# Mutations in a minibinder against a DUF2058 domain-containing protein

The target was a DUF2058 domain-containing protein from Gammaproteobacteria.

Target sequence: MALSLQEQLLKAGLTNEKKAKKAKKNSKKTRDLKREVKAAAEEKRQAQLQKDKALNEEIKRQAEQKAIQAQIKQLIEMNSLELPGSNKTVTYNFTDDNKVKTLEVSDKIQKQLASGLLSIVRVSQAEDDYAVIPSVVSDKIALRDESVLVAQNQLEEPDEDDPYADYVIPDDLMW

Starting binder sequence: SRAEEMRLYKRMKQRALKEDDFYLFYYAFDRAYDRFGAELGLNFTLDQVVERARADFERWKAAQ

This is the structural model for those sequences.
């Protein structure tokens, strides 16, 4: 049975509407795909920028750490006390990494180590490579690298009944 | 308190002079510098702190 003119026109209208809907749908897909590709490219660009930033920060951190270690080495070298040889020494015992270690020191240095005015620091990673430095200096080193400080006793504060309280100090030593 | 810290460091310096103990004097000097140095307009390196502490220690010993 042949279709009427109205039915043919209606089918043609439905076909054109279907083609128009498909073209509109495809155009939206193309814009959505371009937006997705642009977003993916921007995400990759941002990821590369973050990688570059992280690398630059790591290089800076390594340079700063190297400078810190050089500063520590210089502080130890400049502030190390000269220890006596084998003559008129006492043995000072201390602990490094749960092992008992010793240094030969003068009687005065032993007392100053015991009172916390002097400290023992690691000079290098070599076994038994230690130095004795003022605790003021070792405290400043420990702010940079705690692992360098090997042994330090707690400093005792003067008693309230200090017999030296009447000792006159000139006014220009107010601090 | 601020005043109590100044008195503490002063007592430590007095003891250090009497006992001829430079490292006790240096400890007290460095703590006083760390506490009060900035408000006094001082800006010392570590070497300048120890050098000044030694100079003051010897000067004050001679004044005894």
């Amino acid at each position: 049975m042949a279709l009427s003119l109205q039915e043919q026109l209606l089918k043609a209208g439905l076909t054109n509407e279907k083609k128009a809907k498909k073209a509109k749908k495809n155009s939206k897909k193309t814009r959505d795909l371009k937006r997705e590709v642009k977003a993916a490219a921007e995400e990759k660009r941002q990821a590369q920028l973050q990688k570059d930033k992280a690398l630059n920060e790591e290089i800076k951190r390594q340079a700063e750490q190297k400078a810190i270690q050089a500063q520590i080495k210089q502080l130890i070298e400049m502030n190390s006390l000269e220890l006596p040889g084998s003559n008129k020494t006492v043995t000072y015992n201390f602990t490094d990494d749960n092992k008992v270690k010793t240094l030969e020191v003068s009687d005065k240095i032993q007392k100053q180590l015991a009172s916390g005015l002097l400290s023992i620091v690691r000079v290098s990673q070599a076994e038994d490579d230690y130095a004795v430095i003022p605790s003021v200096v070792s405290d400043k080193i420990a702010l940079r690298d705690e692992s360098v400080l090997v042994a330090q006793n707690q400093l005792e504060e003067p008693d309230e009944d200090d017999p030296y309280a009447d000792y006159v100090i000139p006014d220009d030593l107010m601090w | 308190s601020r005043a109590e810290e100044m008195r503490l460091y002063k007592r430590m310096k007095q003891r250090a002079l009497k006992e001829d103990d430079f490292y006790l004097f240096y400890y007290a000097f460095d703590r006083a510098y760390d506490r009060f140095g900035a408000e006094l307009g001082l800006n010392f390196t570590l070497d300048q702190v120890v050098e000044r502490a030694r100079a003051d220690f010897e000067r004050w010993k001679a004044a005894q």

All structures and binding effects were computed, not measured.

Candidate 1. L24E+L40R replaced two binder leucines that packed against target L117 and W175, respectively. Predicted binding was much weaker than for the starting design, which remained the running best. No reliable complex emerged. Putting charges at two hydrophobic contacts may have been costly, but the mutations were not tested separately.

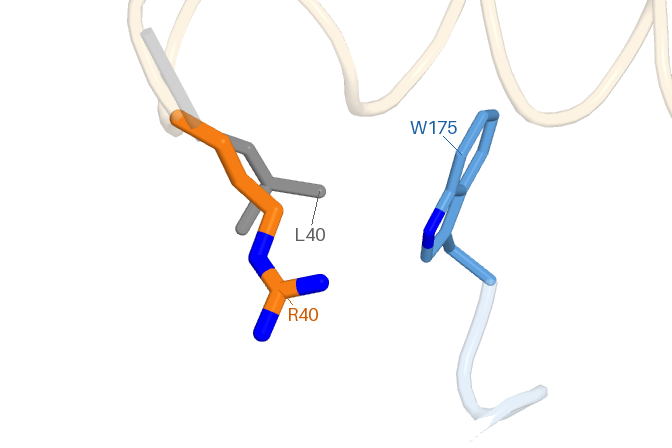
L40R, overlaid on the earlier pose, is shown near target W175 (old side chain gray, new orange, target residues blue). Only one of the repeated predictions is pictured each time, with dashes for its possible hydrogen bonds; the text follows the consensus of the predictions, so the two can differ.

Candidate 2. L40R+W60M altered the binder leucine on target W175 and a tryptophan resting on target I169, P170 and L173. The pair was predicted to be deleterious, and the binder's placement was uncertain. Methionine may have covered this nonpolar stretch less well than the broad indole ring.

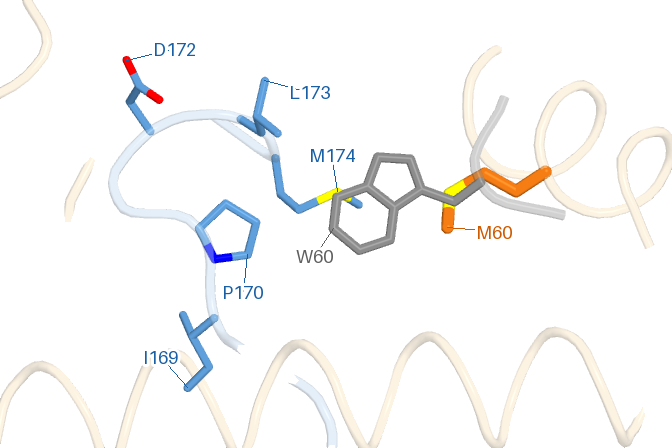
W60M is shown with target I169, P170 and L173.

Candidate 3. In D21N+Y26F, the original loop aspartate hydrogen-bonded to target Q112, and the tyrosine lay against target P134 and V136. This was a far poorer predicted binder, with no dependable pose. Both changes were conservative, and the contacts offered no explanation.

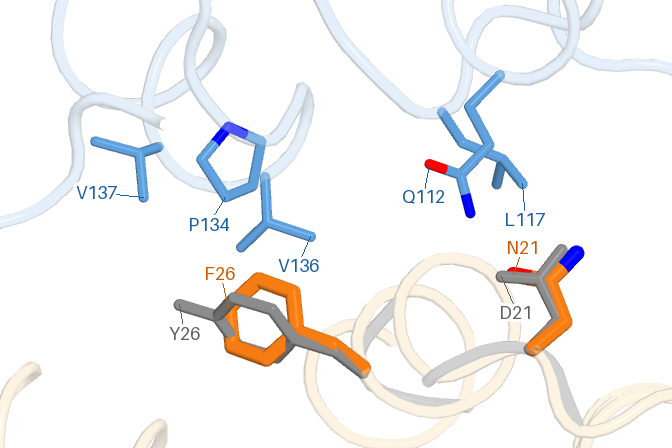
D21N and Y26F, overlaid on the earlier pose, are shown with target Q112, P134 and V136.

Candidate 4. L24E+D30E changed the leucine on target L117 and an aspartate that touched target V136 and formed a salt bridge with target K140. Predicted binding fell sharply. The complex could not be modelled with confidence, leaving the cause unresolved.

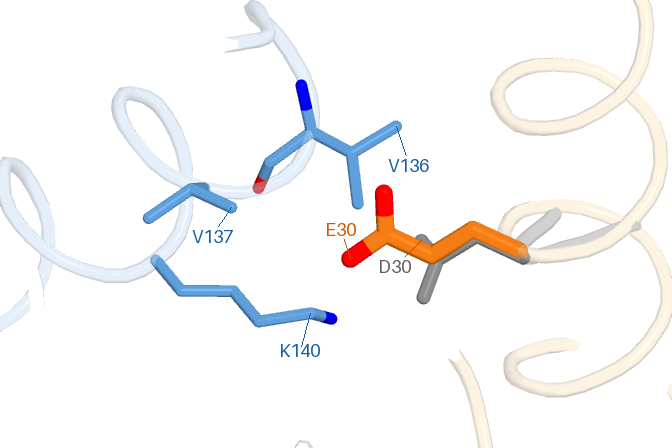
D30E, overlaid on the earlier pose, is shown with target V136 and K140.

Candidate 5. D21N+D34E replaced the aspartates that bonded to target Q112 and paired with target K140, respectively. The combination was predicted to be strongly beneficial and became the running best. Both interactions persisted, and binder Y23 gained contact with Q112. Binder R31 lost its salt bridge to target D139 but also its unfavorable proximity to K140. A neutral amide and a longer acid may have fitted these partners better, although neither could be credited alone.

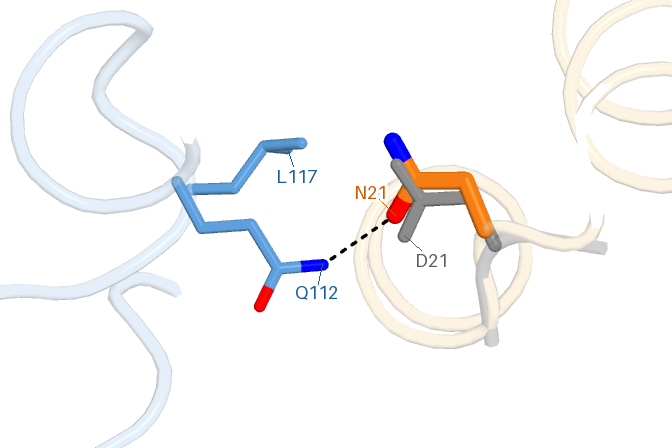
D21N is shown with target Q112 and L117.

Candidate 6. K13W+Y23S removed a lysine lying against target M174 and a tyrosine packed among target L81, Q112, L118 and P134. The result was a much poorer predicted binder without a credible pose. Serine probably could not fill the space left by the ring, though the bulky tryptophan may also have interfered.

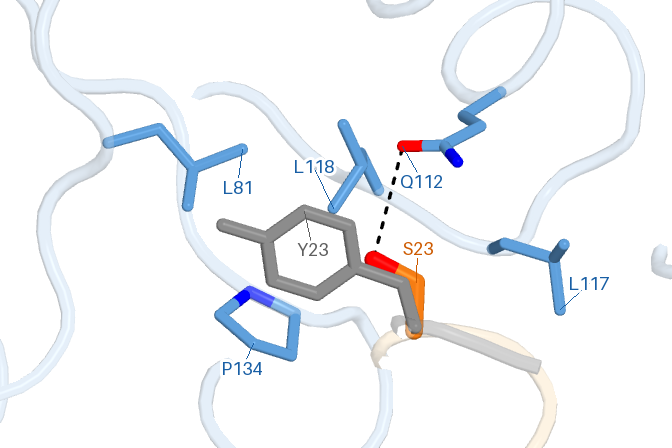
Y23S is shown with target L81, Q112, L118 and P134.

Candidate 7. F29M+D30Y exchanged a phenylalanine on target W175 and the aspartate contacting target V136 and K140. Predicted binding was markedly weaker. The new residues touched the same partners, but the salt bridge from position 30 disappeared, and binder L46 left target L75 and K140. These losses, perhaps with that of aromatic packing on W175, apparently outweighed new contacts from the binder's first helix.

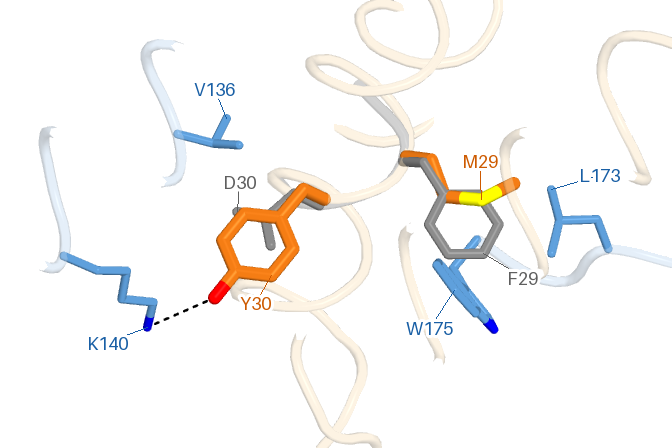
F29M and D30Y are shown with target V136, K140 and W175.

Candidate 8. K13A+L42I shortened the lysine on target M174 and altered a loop leucine on target W175. The effect was predicted to be neutral, and the running best stood. Binder A13 now touched W175, while I42 met target L173 and M174. W175 traded binder Y33 and L40 for Y9 and K10, suggesting that the target's tail could settle in more than one way.

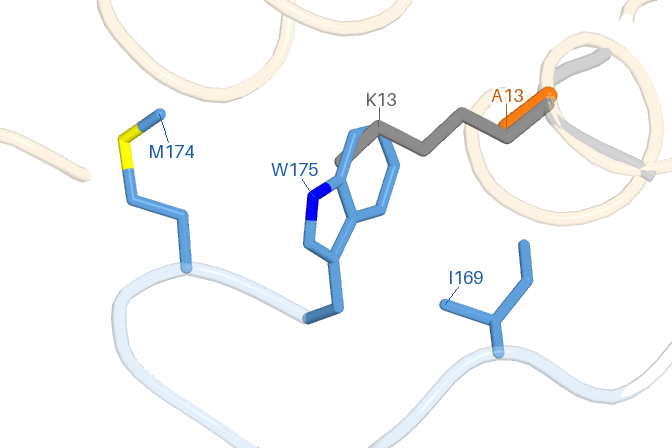
K13A is shown with target I169, M174 and W175.

Candidate 9. L40R+V50K changed the leucine on target W175 and a third-helix valine with no consistent target contact. This better predicted binder became the running best. Binder R40 still packed on W175, as arginine's long, flat-ended side chain can, and K50 formed a hydrogen bond to target N79. The added bond plausibly helped, although the pair was not separated. L40R was evidently acceptable in this setting, unlike the combinations in candidates 1 and 2.

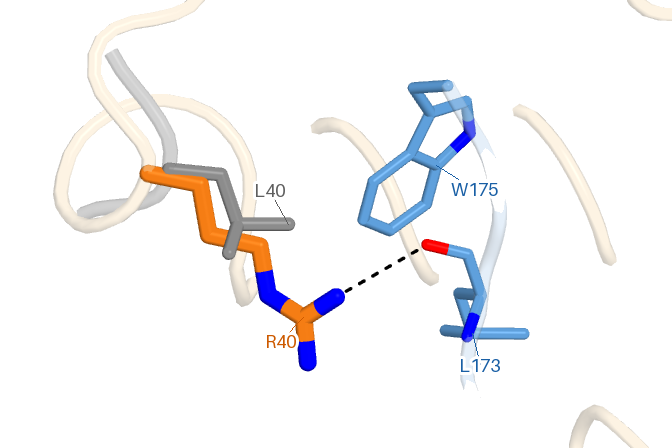
L40R is shown with target L173 and W175.

Candidate 10. Before K13M+D30E+W60L, the lysine only grazed target I169 and L173, the aspartate touched target V136, and the tryptophan covered target P170. Predicted binding was weaker. Binder M13 packed on target I169 and M174, and E30 formed a salt bridge with target K140, but L60 contacted L173 instead of P170. As in candidate 2, losing the large ring was a plausible cause.

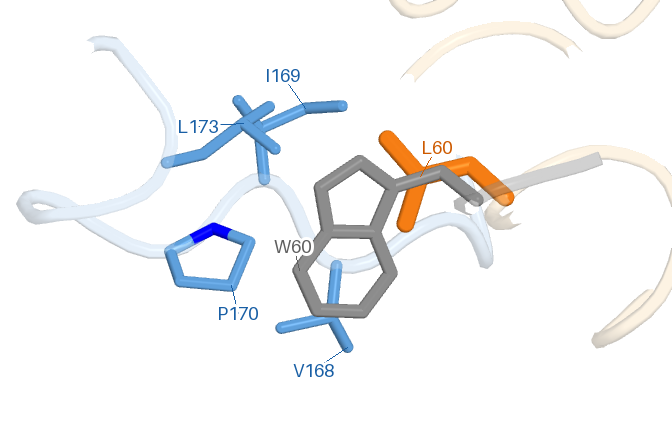
W60L is shown with target I169, P170 and L173.

Candidate 11. K18D+E19D+K50R altered a lysine on target Y164 and Y167, a glutamate hydrogen-bonded to Y164, and the lysine bonded to target N79. Predicted binding was essentially unchanged, and the mutations were not kept. Binder D19 lost contact, but D18 took over the bond to Y164, and R50 retained the bond to N79. Preserving both bonds may explain the tolerance.

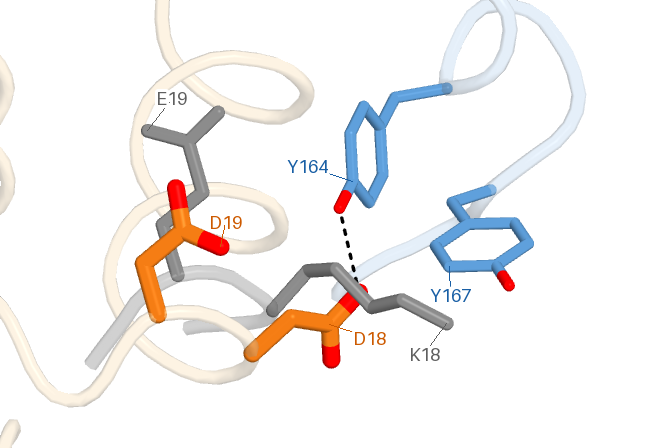
K18D and E19D are shown with target Y164 and Y167.

Candidate 12. L24E+Y26F revisited the leucine on target L117 and the tyrosine on target P134 and V136. The pair was predicted to be neutral and was not retained. Both new side chains kept those contacts, suggesting that glutamate's methylenes and a plain phenyl ring sufficed. Each had appeared in much poorer predicted binders earlier, so their effects probably depended on the surrounding sequence.

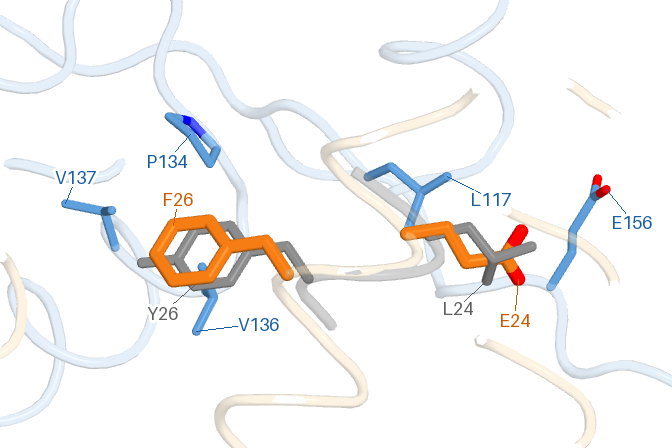
L24E and Y26F are shown with target L117, P134 and V136.

Candidate 13. E19T+L24Q replaced the glutamate bonded to target Y164 and the leucine on target L117. This was neither a better nor a poorer predicted binder, and the running best was unchanged. Binder T19 packed on Y164 without the hydrogen bond, while Q24 stayed on L117. Neither site seemed to require its original chemistry here.

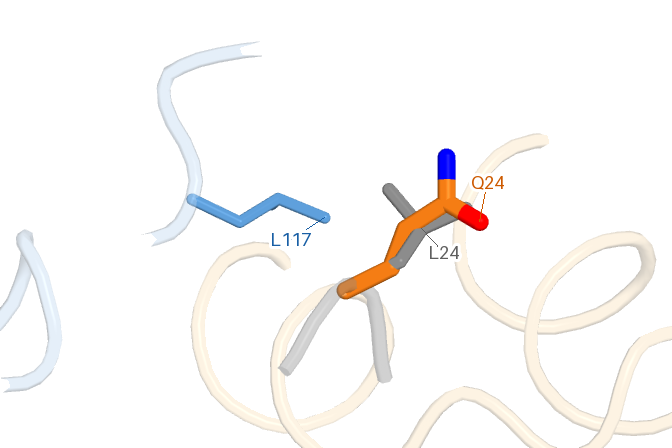
L24Q is shown with target L117.

Candidate 14. R11N+D20W+E34Q changed an arginine brushing target E160 and D162, a loop aspartate whose backbone bonded to target K108, and the glutamate paired with target K140. The set was predicted to be strongly deleterious and gave no trustworthy pose. All three removed a charge near an oppositely charged target residue, which may have eroded electrostatic complementarity.

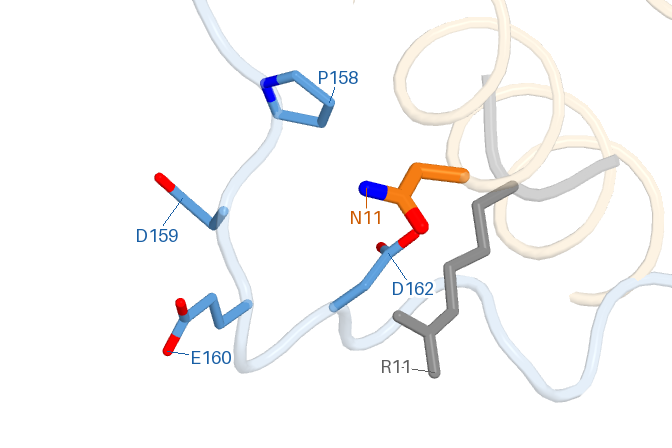
R11N, overlaid on the earlier pose, is shown with target E160 and D162.

Candidate 15. N21F+R52Y replaced the asparagine bonded to target Q112 and an arginine with no stable target contact. Predicted binding was far weaker. Binder F21 lay against target K108 and could not hydrogen-bond to Q112, while Y52 made no lasting contact. The lost bond was the likelier cause, though an effect of Y52 on the binder's fold was not excluded.

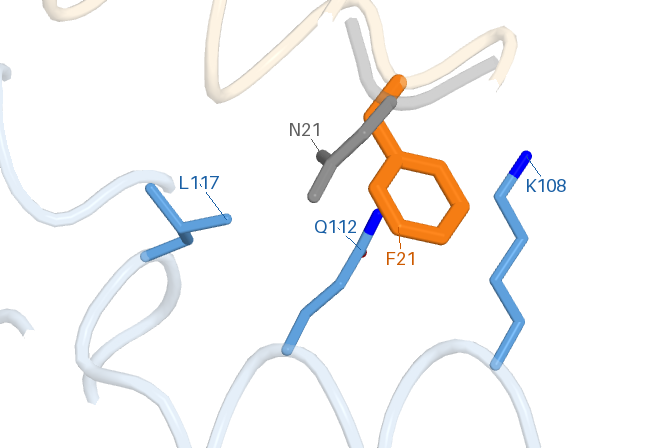
N21F is shown with target K108 and Q112.

Candidate 16. K13R+K18E altered one lysine at the edge of target I169 and L173 and another on target Y164 and Y167. No appreciable change in binding was predicted, and neither mutation was kept. Binder R13 gained a salt bridge to target D172, whereas E18 lost the tyrosines and binder W60 left target P170. Gains and losses may have cancelled.

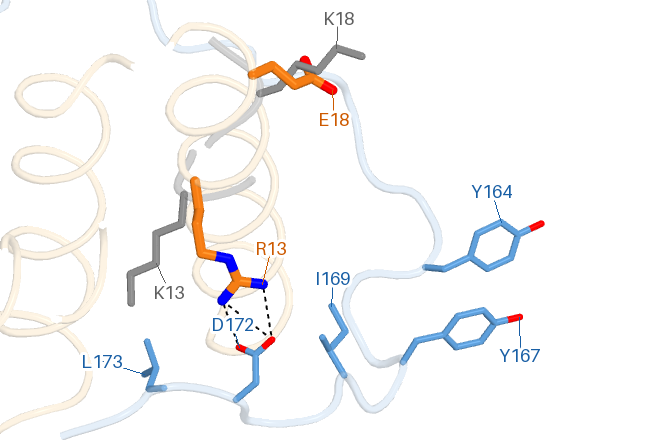
K13R and K18E are shown with target Y164, Y167 and D172.

Candidate 17. L24E+D30E+A38P changed the residues on target L117 and V136, plus a second-helix alanine without a regular target contact. Predicted binding was stronger, and all three were carried forward. Binder E24 stayed on L117, and E30 kept V136 while reaching target K140 for a salt bridge. P38 made no steady contact, but binder R11, M12 and R15 gained contacts with target P158, L155 and the E156 backbone, respectively. The extra bridge may have helped. However, L24E+D30E had fared very poorly in candidate 4, so the intervening mutations or the proline probably mattered.

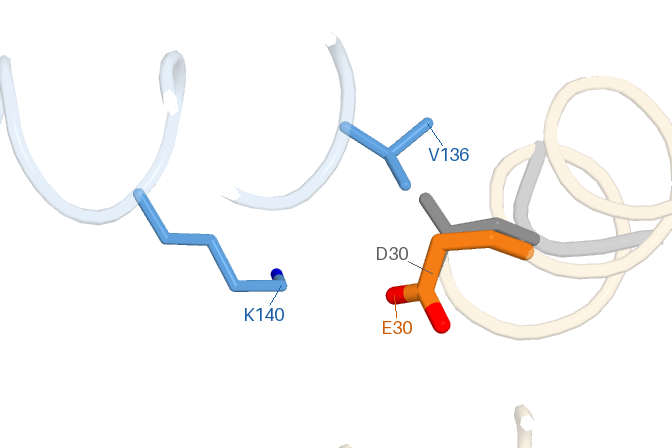
D30E is shown with target V136 and K140.

Candidate 17 was the best design overall, with a confidently modelled interface and far stronger predicted binding than the starting design. It carried D21N+L24E+D30E+D34E+A38P+L40R+V50K.

Final binder sequence: SRAEEMRLYKRMKQRALKEDNFYEFYYAFERAYERFGPERGLNFTLDQVKERARADFERWKAAQ

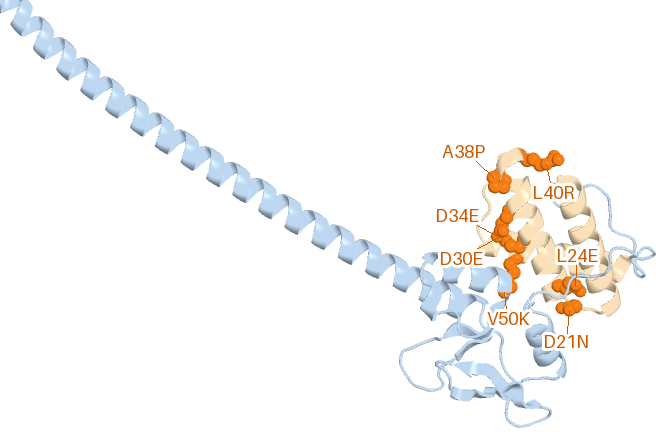
The final complex is shown with the target pale blue, the binder pale orange and the mutated side chains as orange spheres.

Against this target, the predictions favored aromatic packing flanked by well-placed polar contacts. Binder Y23 covered target L81, L118 and P134, while Y26 and Y27 shared target V136. The target's hydrophobic tail was held by binder W60 at P170 and L173, and by F29, Y33 and R40 at W175. Favored polar residues were asparagine at binder position 21 for target Q112, glutamates at 30 and 34 for target K140, and lysine or arginine at 50 for target N79. The binder's first helix lay along target L155 to I169, with R11 beside acidic residues.

Binder positions 13, 18, 19, 24 and 26 tolerated substitution in some combinations. The predictions argued against shrinking Y23, F29 or W60, placing aromatic rings at 21 or 30, or removing the charges at 11, 20 and 34 together. Because every candidate combined mutations, these preferences remain inferences, and the same mutation could fare very differently in another background.